# Designing a nanobody against the HopJ effector

The target is HopJ, a bacterial type III effector protein, or possibly one domain of it. The site is a mostly helical surface where acidic side chains lie beside a hydrophobic patch.

Target sequence: MSIRQSDVSALLNGLNKKAIEFNDVISFIDDFYRYAPAPFVNGMAHNAAGENEGSAKIFGFAKHHRLNQLDTLKLFGEHYQKVQATPKGVDHPNIRNFLHWGWQAFLMEKNPLTLRPSVDTSTL

Starting nanobody: QGQLVESGGGLVQPGGSLRLSCADAGDQFSNQRMAWYRQAPGKERELVARIFFDALIIYADFVKGRFTISRDNAKSTLYLQMNSLKPEDTAMYYCARTDRSDGSKRYWGQGTRVTVSA

A model of the two together, with the target as the first chain:
Amino acid sequence: MSIRQSDVSALLNGLNKKAIEFNDVISFIDDFYRYAPAPFVNGMAHNAAGENEGSAKIFGFAKHHRLNQLDTLKLFGEHYQKVQATPKGVDHPNIRNFLHWGWQAFLMEKNPLTLRPSVDTSTL
Amino acid sequence: QGQLVESGGGLVQPGGSLRLSCADAGDQFSNQRMAWYRQAPGKERELVARIFFDALIIYADFVKGRFTISRDNAKSTLYLQMNSLKPEDTAMYYCARTDRSDGSKRYWGQGTRVTVSA
């Protein structure tokens, strides 16, 4: 099982057109990755293992696919749009921290996402 | 929330075709995020195809070009057209609906068996 760059681009395009939502991104990630809780630091936000699982999945996926700051923010869908609309707000601290600090203040020593095994017909 | 019922599985020779159906007895089928998965014995369940709403369809690499996912909202039914079947396609095939509020949660049908054998 693999994820093509065209599939990632299609996902981002669907979010831009509002044809899909944040939970559709989570479903896509869960189809291709196993999740094992791991801690991460994002700007001033310190996330224990198992906290903010949606954010952990988005950031873990973005690291695997080497997405830039903007494309990573887009994966949050309607939640990123809410943050953009409320620059003085305090909700979604992981999105707000990542908007401000980007990848340079981000630390995730163990990625919580591991690519699921595929059926390997070559080993019959 | 309705039950998902798969049908259309069976025994078919290599190179053959099957059409799987998944009836959703629940309301609001047109708003559902639907997919087909399969599970071979001793393997993890894996995505076959996903249809996001109107415009986005994702196929697993192993099935691209041979299988087509579609939906008929009037019949509340999801389809998987499977052509050029191979022995490695032998598996239980499941349809699933993804919870719109929790993208990690799926509601599974009971599955339909597909066996591709000479």

All structures and binding outcomes here are computational predictions, not measurements. Residues are numbered sequentially along each chain, without an antibody numbering scheme. Each variant is made from and compared with the current lead, initially the starting nanobody.

## Gly103Gln

Q: What happens when Gly103 in the binder's CDR3 loop becomes glutamine?

A: The variant comes out far behind in the prediction. The glycine backbone hydrogen-bonds to target Asn23 and Ser27, whereas the variant has no reliable docking position. The loop may need glycine's small size or flexibility here.

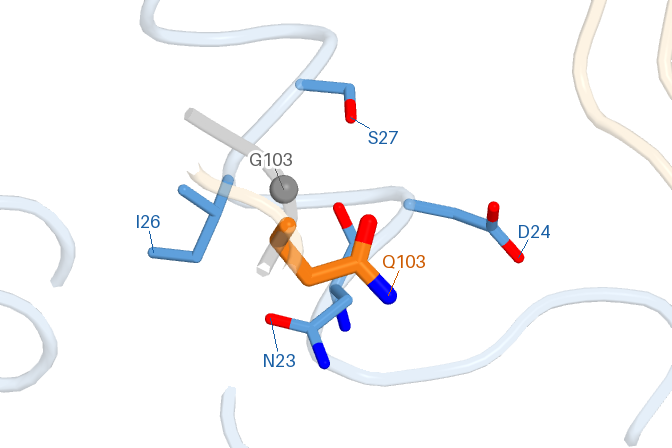
Gly103Gln laid onto the earlier design's pose, with the old residue gray, the new one orange and target Asn23, Asp24, Ile26 and Ser27 blue. Only one of the repeated predictions is pictured each time, with dashes for its possible hydrogen bonds; only those that persist from model to model count as bonds in the text.

## Arg100Lys

Q: How does lysine compare with arginine at binder position 100, in CDR3?

A: The replacement is predicted to be neutral and is not kept. Lysine retains the backbone hydrogen bond to target Asn23 but loses the salt bridge to target Glu21, suggesting that this bridge is dispensable.

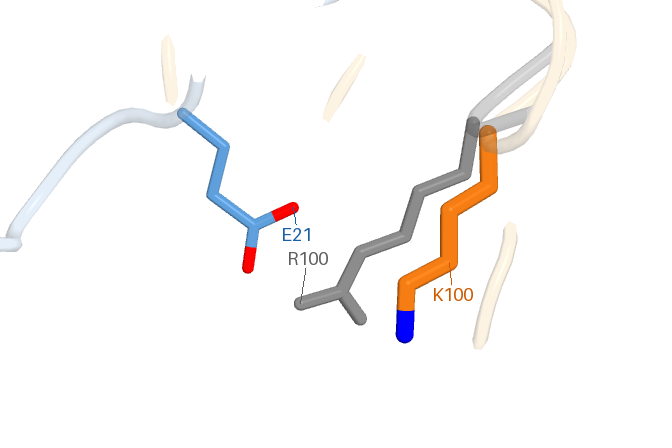
Arg100Lys beside target Glu21.

## Arg50Leu

Q: What follows from placing leucine at Arg50 in the binder's CDR2?

A: By the model, this variant is far less likely to bind. Arginine forms a salt bridge with target Asp31, and with leucine no convincing complex emerges. An uncharged side chain probably leaves this acidic surface without a needed partner.

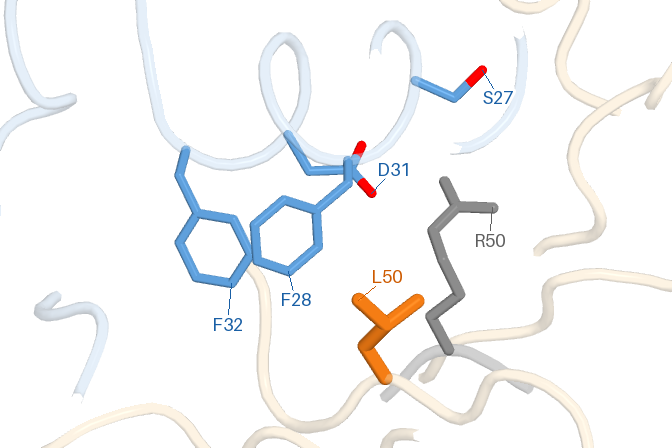
Arg50Leu with target Ser27, Phe28, Asp31 and Phe32.

## Leu56Tyr

Q: How does the binder fare with tyrosine instead of Leu56 in CDR2?

A: It comes out about level in the prediction, so leucine stays. Leucine rests against target Ala10 and Ile20. Tyrosine keeps these contacts, reaches target Gly14 and Ala19, and hydrogen-bonds to the Ala10 backbone, but the wider footprint brings no evident advantage.

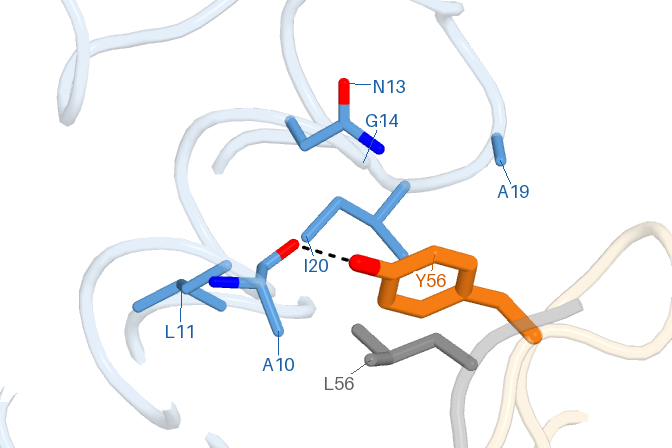
Leu56Tyr among target Ala10, Gly14, Ala19 and Ile20.

## Met34Ile

Q: What is the effect of exchanging Met34 in the binder's CDR1 for isoleucine?

A: The variant is superior by the score and becomes the current lead. Neither residue touches the target consistently. Elsewhere, binder Arg50 gains a hydrogen bond to target Ser27, and binder Ser104 settles against target Asp30 while losing its bond to target Lys57. Binder Arg33 loses its packing against target Asp24, and binder Gly103 its bond to Ser27. The benefit may come indirectly from the nanobody's internal packing, though the contacts do not settle this.

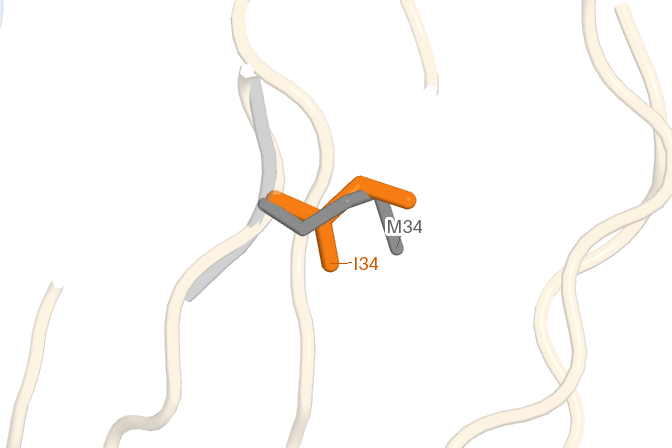
Met34Ile, with no target residue near enough to be drawn.

## Gly103Pro

Q: With Ile34 carried forward, what does proline do at binder position 103 in CDR3?

A: It is predicted to be deleterious. Glycine's backbone hydrogen bond to target Asn23 gives way to packing against Asn23 and target Ile26, and the binder shifts position. Together with the glutamine result, this suggests that the loop fits best with no side chain here.

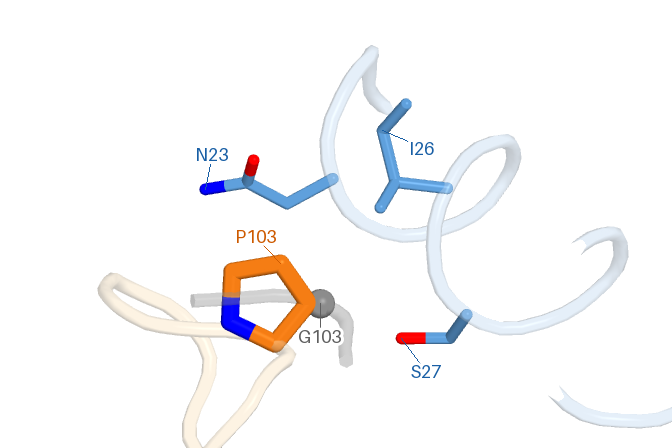
Gly103Pro near target Asn23, Ile26 and Ser27.

## Arg33Ser

Q: How does serine perform in place of Arg33 in the binder's CDR1?

A: The variant is far inferior by the score. The salt bridge from arginine to target Asp24 is removed, and the model cannot place the binder with confidence. Serine presumably lacks the charge to complement this part of the site.

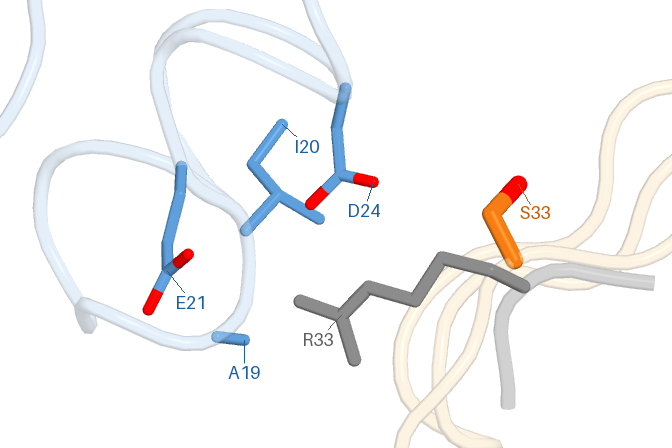
Arg33Ser with target Ala19, Ile20, Glu21 and Asp24.

## Arg106Ile

Q: What happens when Arg106 in the binder's CDR3 becomes isoleucine?

A: Binding is predicted to be much weaker. In the current lead, arginine hydrogen-bonds to the backbone and side chain of target Ser27 and forms salt bridges with target Asp30 and Asp31. Isoleucine's hydrocarbon side chain can do none of this, which may explain why no dependable pose appears.

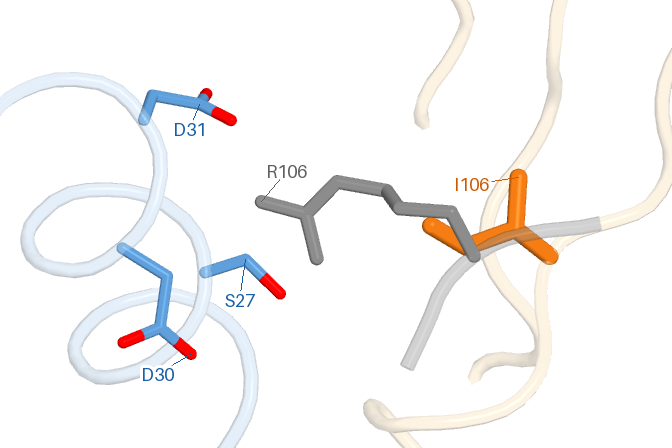
Arg106Ile beside target Ser27, Asp30 and Asp31.

## Asp102Gln

Q: What does glutamine do in place of Asp102 in the binder's CDR3?

A: The replacement is predicted to be strongly deleterious. Aspartate only grazes target Asn23, and glutamine makes no lasting contact. Among other changes, binder Gly103 loses its bond to Asn23 and binder Arg106 its bridge to target Asp30. Direct contacts explain little, but aspartate may help shape the loop.

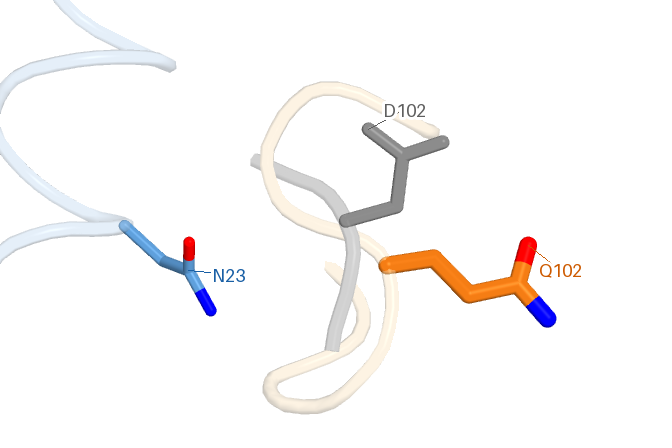
Asp102Gln near target Asn23.

## Arg106Tyr

Q: How does tyrosine fare at binder position 106 in CDR3?

A: It falls far behind the current lead in the prediction. Tyrosine hydrogen-bonds to target Asp31, but arginine's salt bridges and its bonds to target Ser27 are gone. A neutral hydroxyl seems a poor substitute for a positive group facing adjacent aspartates.

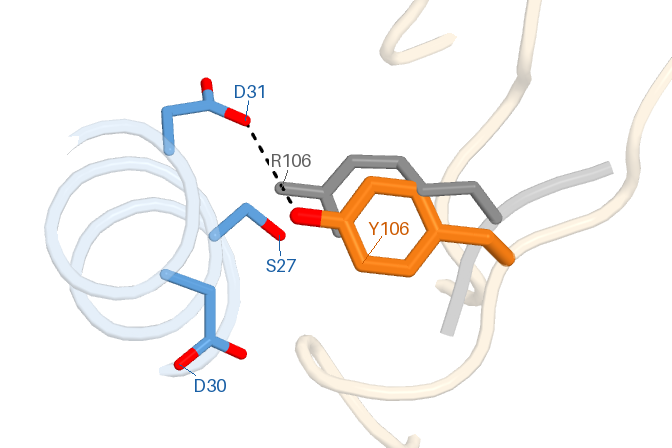
Arg106Tyr with target Ser27, Asp30 and Asp31.

## Arg33Met

Q: What results from methionine at binder position 33 in CDR1?

A: The model rates this variant much less likely to bind. Methionine cannot form arginine's salt bridge to target Asp24, and the binder's placement becomes uncertain. Since a long neutral side chain fares poorly just as serine does, charge is probably what matters.

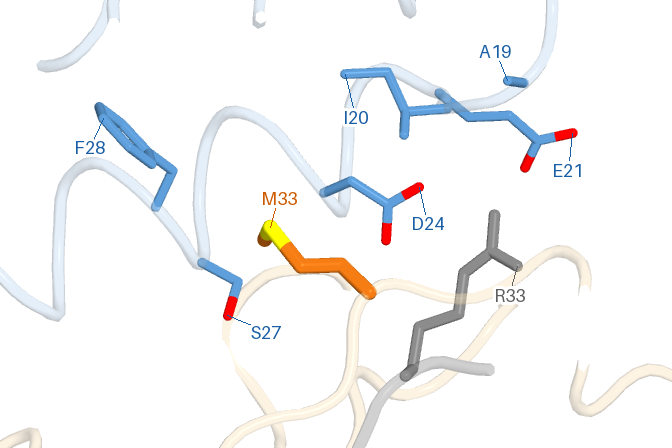
Arg33Met near target Ile20, Glu21, Asp24 and Ser27.

## Phe52Leu

Q: How does leucine compare with Phe52 in the binder's CDR2?

A: The two are roughly tied by the score, and phenylalanine is retained. Both lie against target Ile20 and Asp24, so hydrophobic bulk appears sufficient without an aromatic ring.

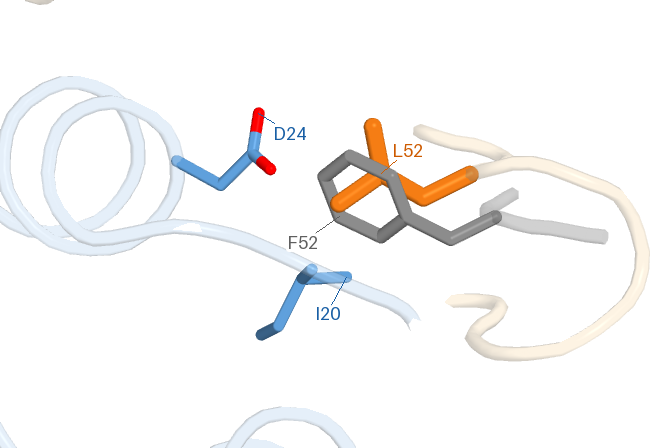
Phe52Leu beside target Ile20 and Asp24.

## Arg106Thr

Q: What is the effect of threonine at binder position 106 in CDR3?

A: The variant is predicted to bind far more weakly. No trustworthy pose is found without arginine's links to target Ser27, Asp30 and Asp31. Aliphatic, aromatic and small polar replacements all fall short, pointing to a need for arginine's charge and reach.

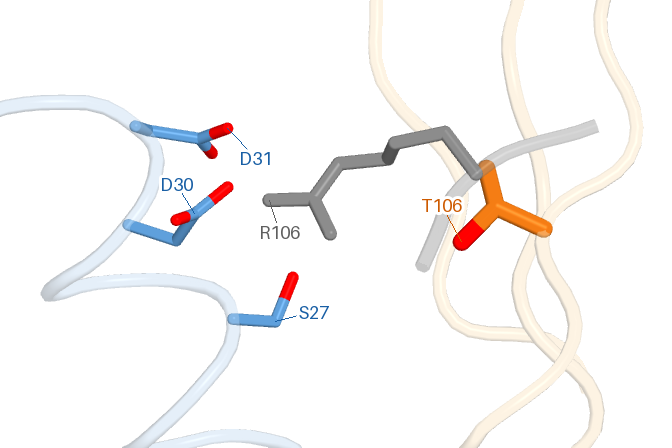
Arg106Thr laid onto the earlier design's pose, with target Ser27, Asp30 and Asp31.

## Ser104Leu

Q: What happens when Ser104 in the binder's CDR3 becomes leucine?

A: This variant is inferior by the score. Serine sits against target Asp30, and leucine also touches target Ile26. However, binder Gly103 switches its backbone bond from target Asn23 to Ser27, and binder Arg50 loses its bond to that same target serine. The added bulk may disturb how the loop sits.

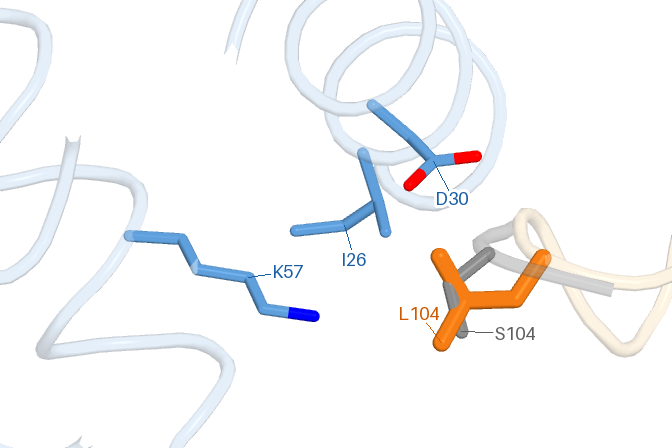
Ser104Leu with target Ile26, Asp30 and Lys57.

## Arg50Ile

Q: How does isoleucine perform at binder position 50 in CDR2?

A: The prediction puts it far behind. Arginine's hydrogen bond to target Ser27 and salt bridge to target Asp31 are removed, and no clear binding arrangement remains. As with leucine, a nonpolar side chain seems unsuited to these polar partners.

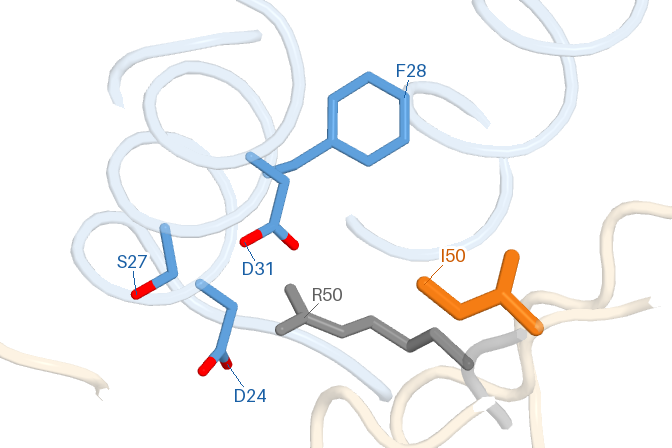
Arg50Ile among target Asp24, Ser27, Phe28 and Asp31.

## Ser104His

Q: What does histidine do at binder position 104 in CDR3?

A: It is predicted to be highly deleterious. Where serine simply touches target Asp30, histidine hydrogen-bonds to target Asp30 and Lys57 and presses against target Ile26, Glu53 and Lys57. Meanwhile, binder Arg106 loses its bridge to Asp30, and binder Glu88 leaves target Thr121. As with leucine, a larger residue may gain local contacts at the expense of overall fit.

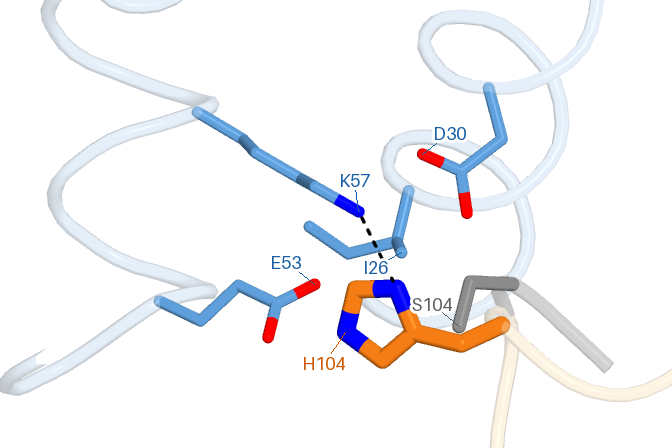
Ser104His with target Ile26, Asp30, Glu53 and Lys57.

## Thr98Ile

Q: What follows from exchanging Thr98 in the binder's CDR3 for isoleucine?

A: The variant comes out far ahead in the prediction and becomes the current lead. Threonine hydrogen-bonds to target Ser27, which isoleucine only brushes. Binder Arg100 gains a salt bridge to target Glu21, while the bridges from binder Arg50 to target Asp31 and binder Arg106 to target Asp30 are lost. These contacts do not explain the gain, though isoleucine may support the base of the loop better.

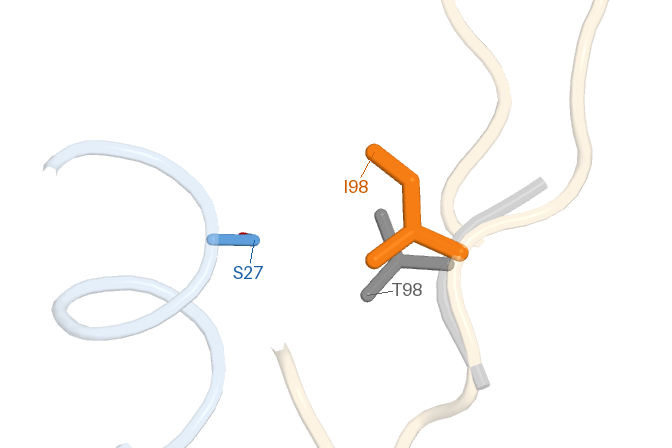
Thr98Ile beside target Ser27.

## Met34Ile/Thr98Ile

The best design overall carries Met34Ile/Thr98Ile and is far superior to the starting nanobody by the score, with a confidently predicted interface.

Final sequence: QGQLVESGGGLVQPGGSLRLSCADAGDQFSNQRIAWYRQAPGKERELVARIFFDALIIYADFVKGRFTISRDNAKSTLYLQMNSLKPEDTAMYYCARIDRSDGSKRYWGQGTRVTVSA

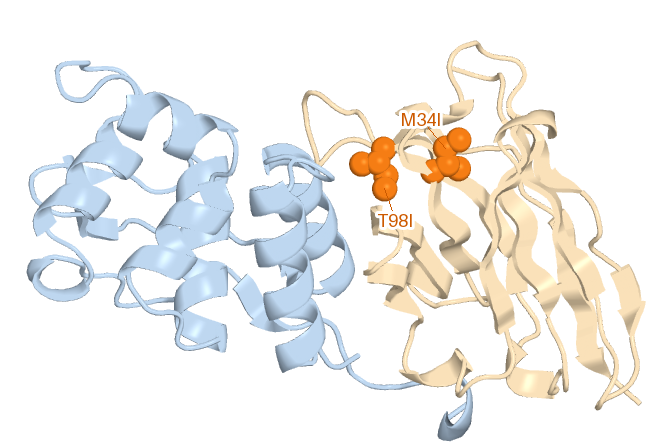
The whole final complex, with the target pale blue, the binder pale orange and the Met34Ile/Thr98Ile side chains as orange spheres.

## What this target wants from a binder

The predictions favor arginine at binder positions 33, 50 and 106, facing the acidic surface. In the final design, Arg33 pairs with target Glu21 and Asp24, Arg50 with target Asp24, and Arg106 with target Asp31, while the latter two also hydrogen-bond to target Ser27.

In CDR3, they favor Gly103, Asp102 and a small Ser104, with the backbone of binder residues 100, 101 and 103 bonding to target Asn23. Isoleucine is preferred at binder positions 34 and 98, despite little or no target contact.

Binder Phe52, Phe53, Leu56 and Ile58 cover the hydrophobic patch that includes target Leu11, Ile20, Phe28 and Phe32. Leucine at binder position 52 and tyrosine at 56 are tolerated, as is lysine at 100. Framework residues such as binder Tyr37, Glu44 and Asp61 add polar contacts whose importance is untested.

The predictions argue against uncharged replacements at binder positions 33, 50 and 106, glutamine at 102, and added bulk at 103 or 104, even where a larger side chain touches more of the target.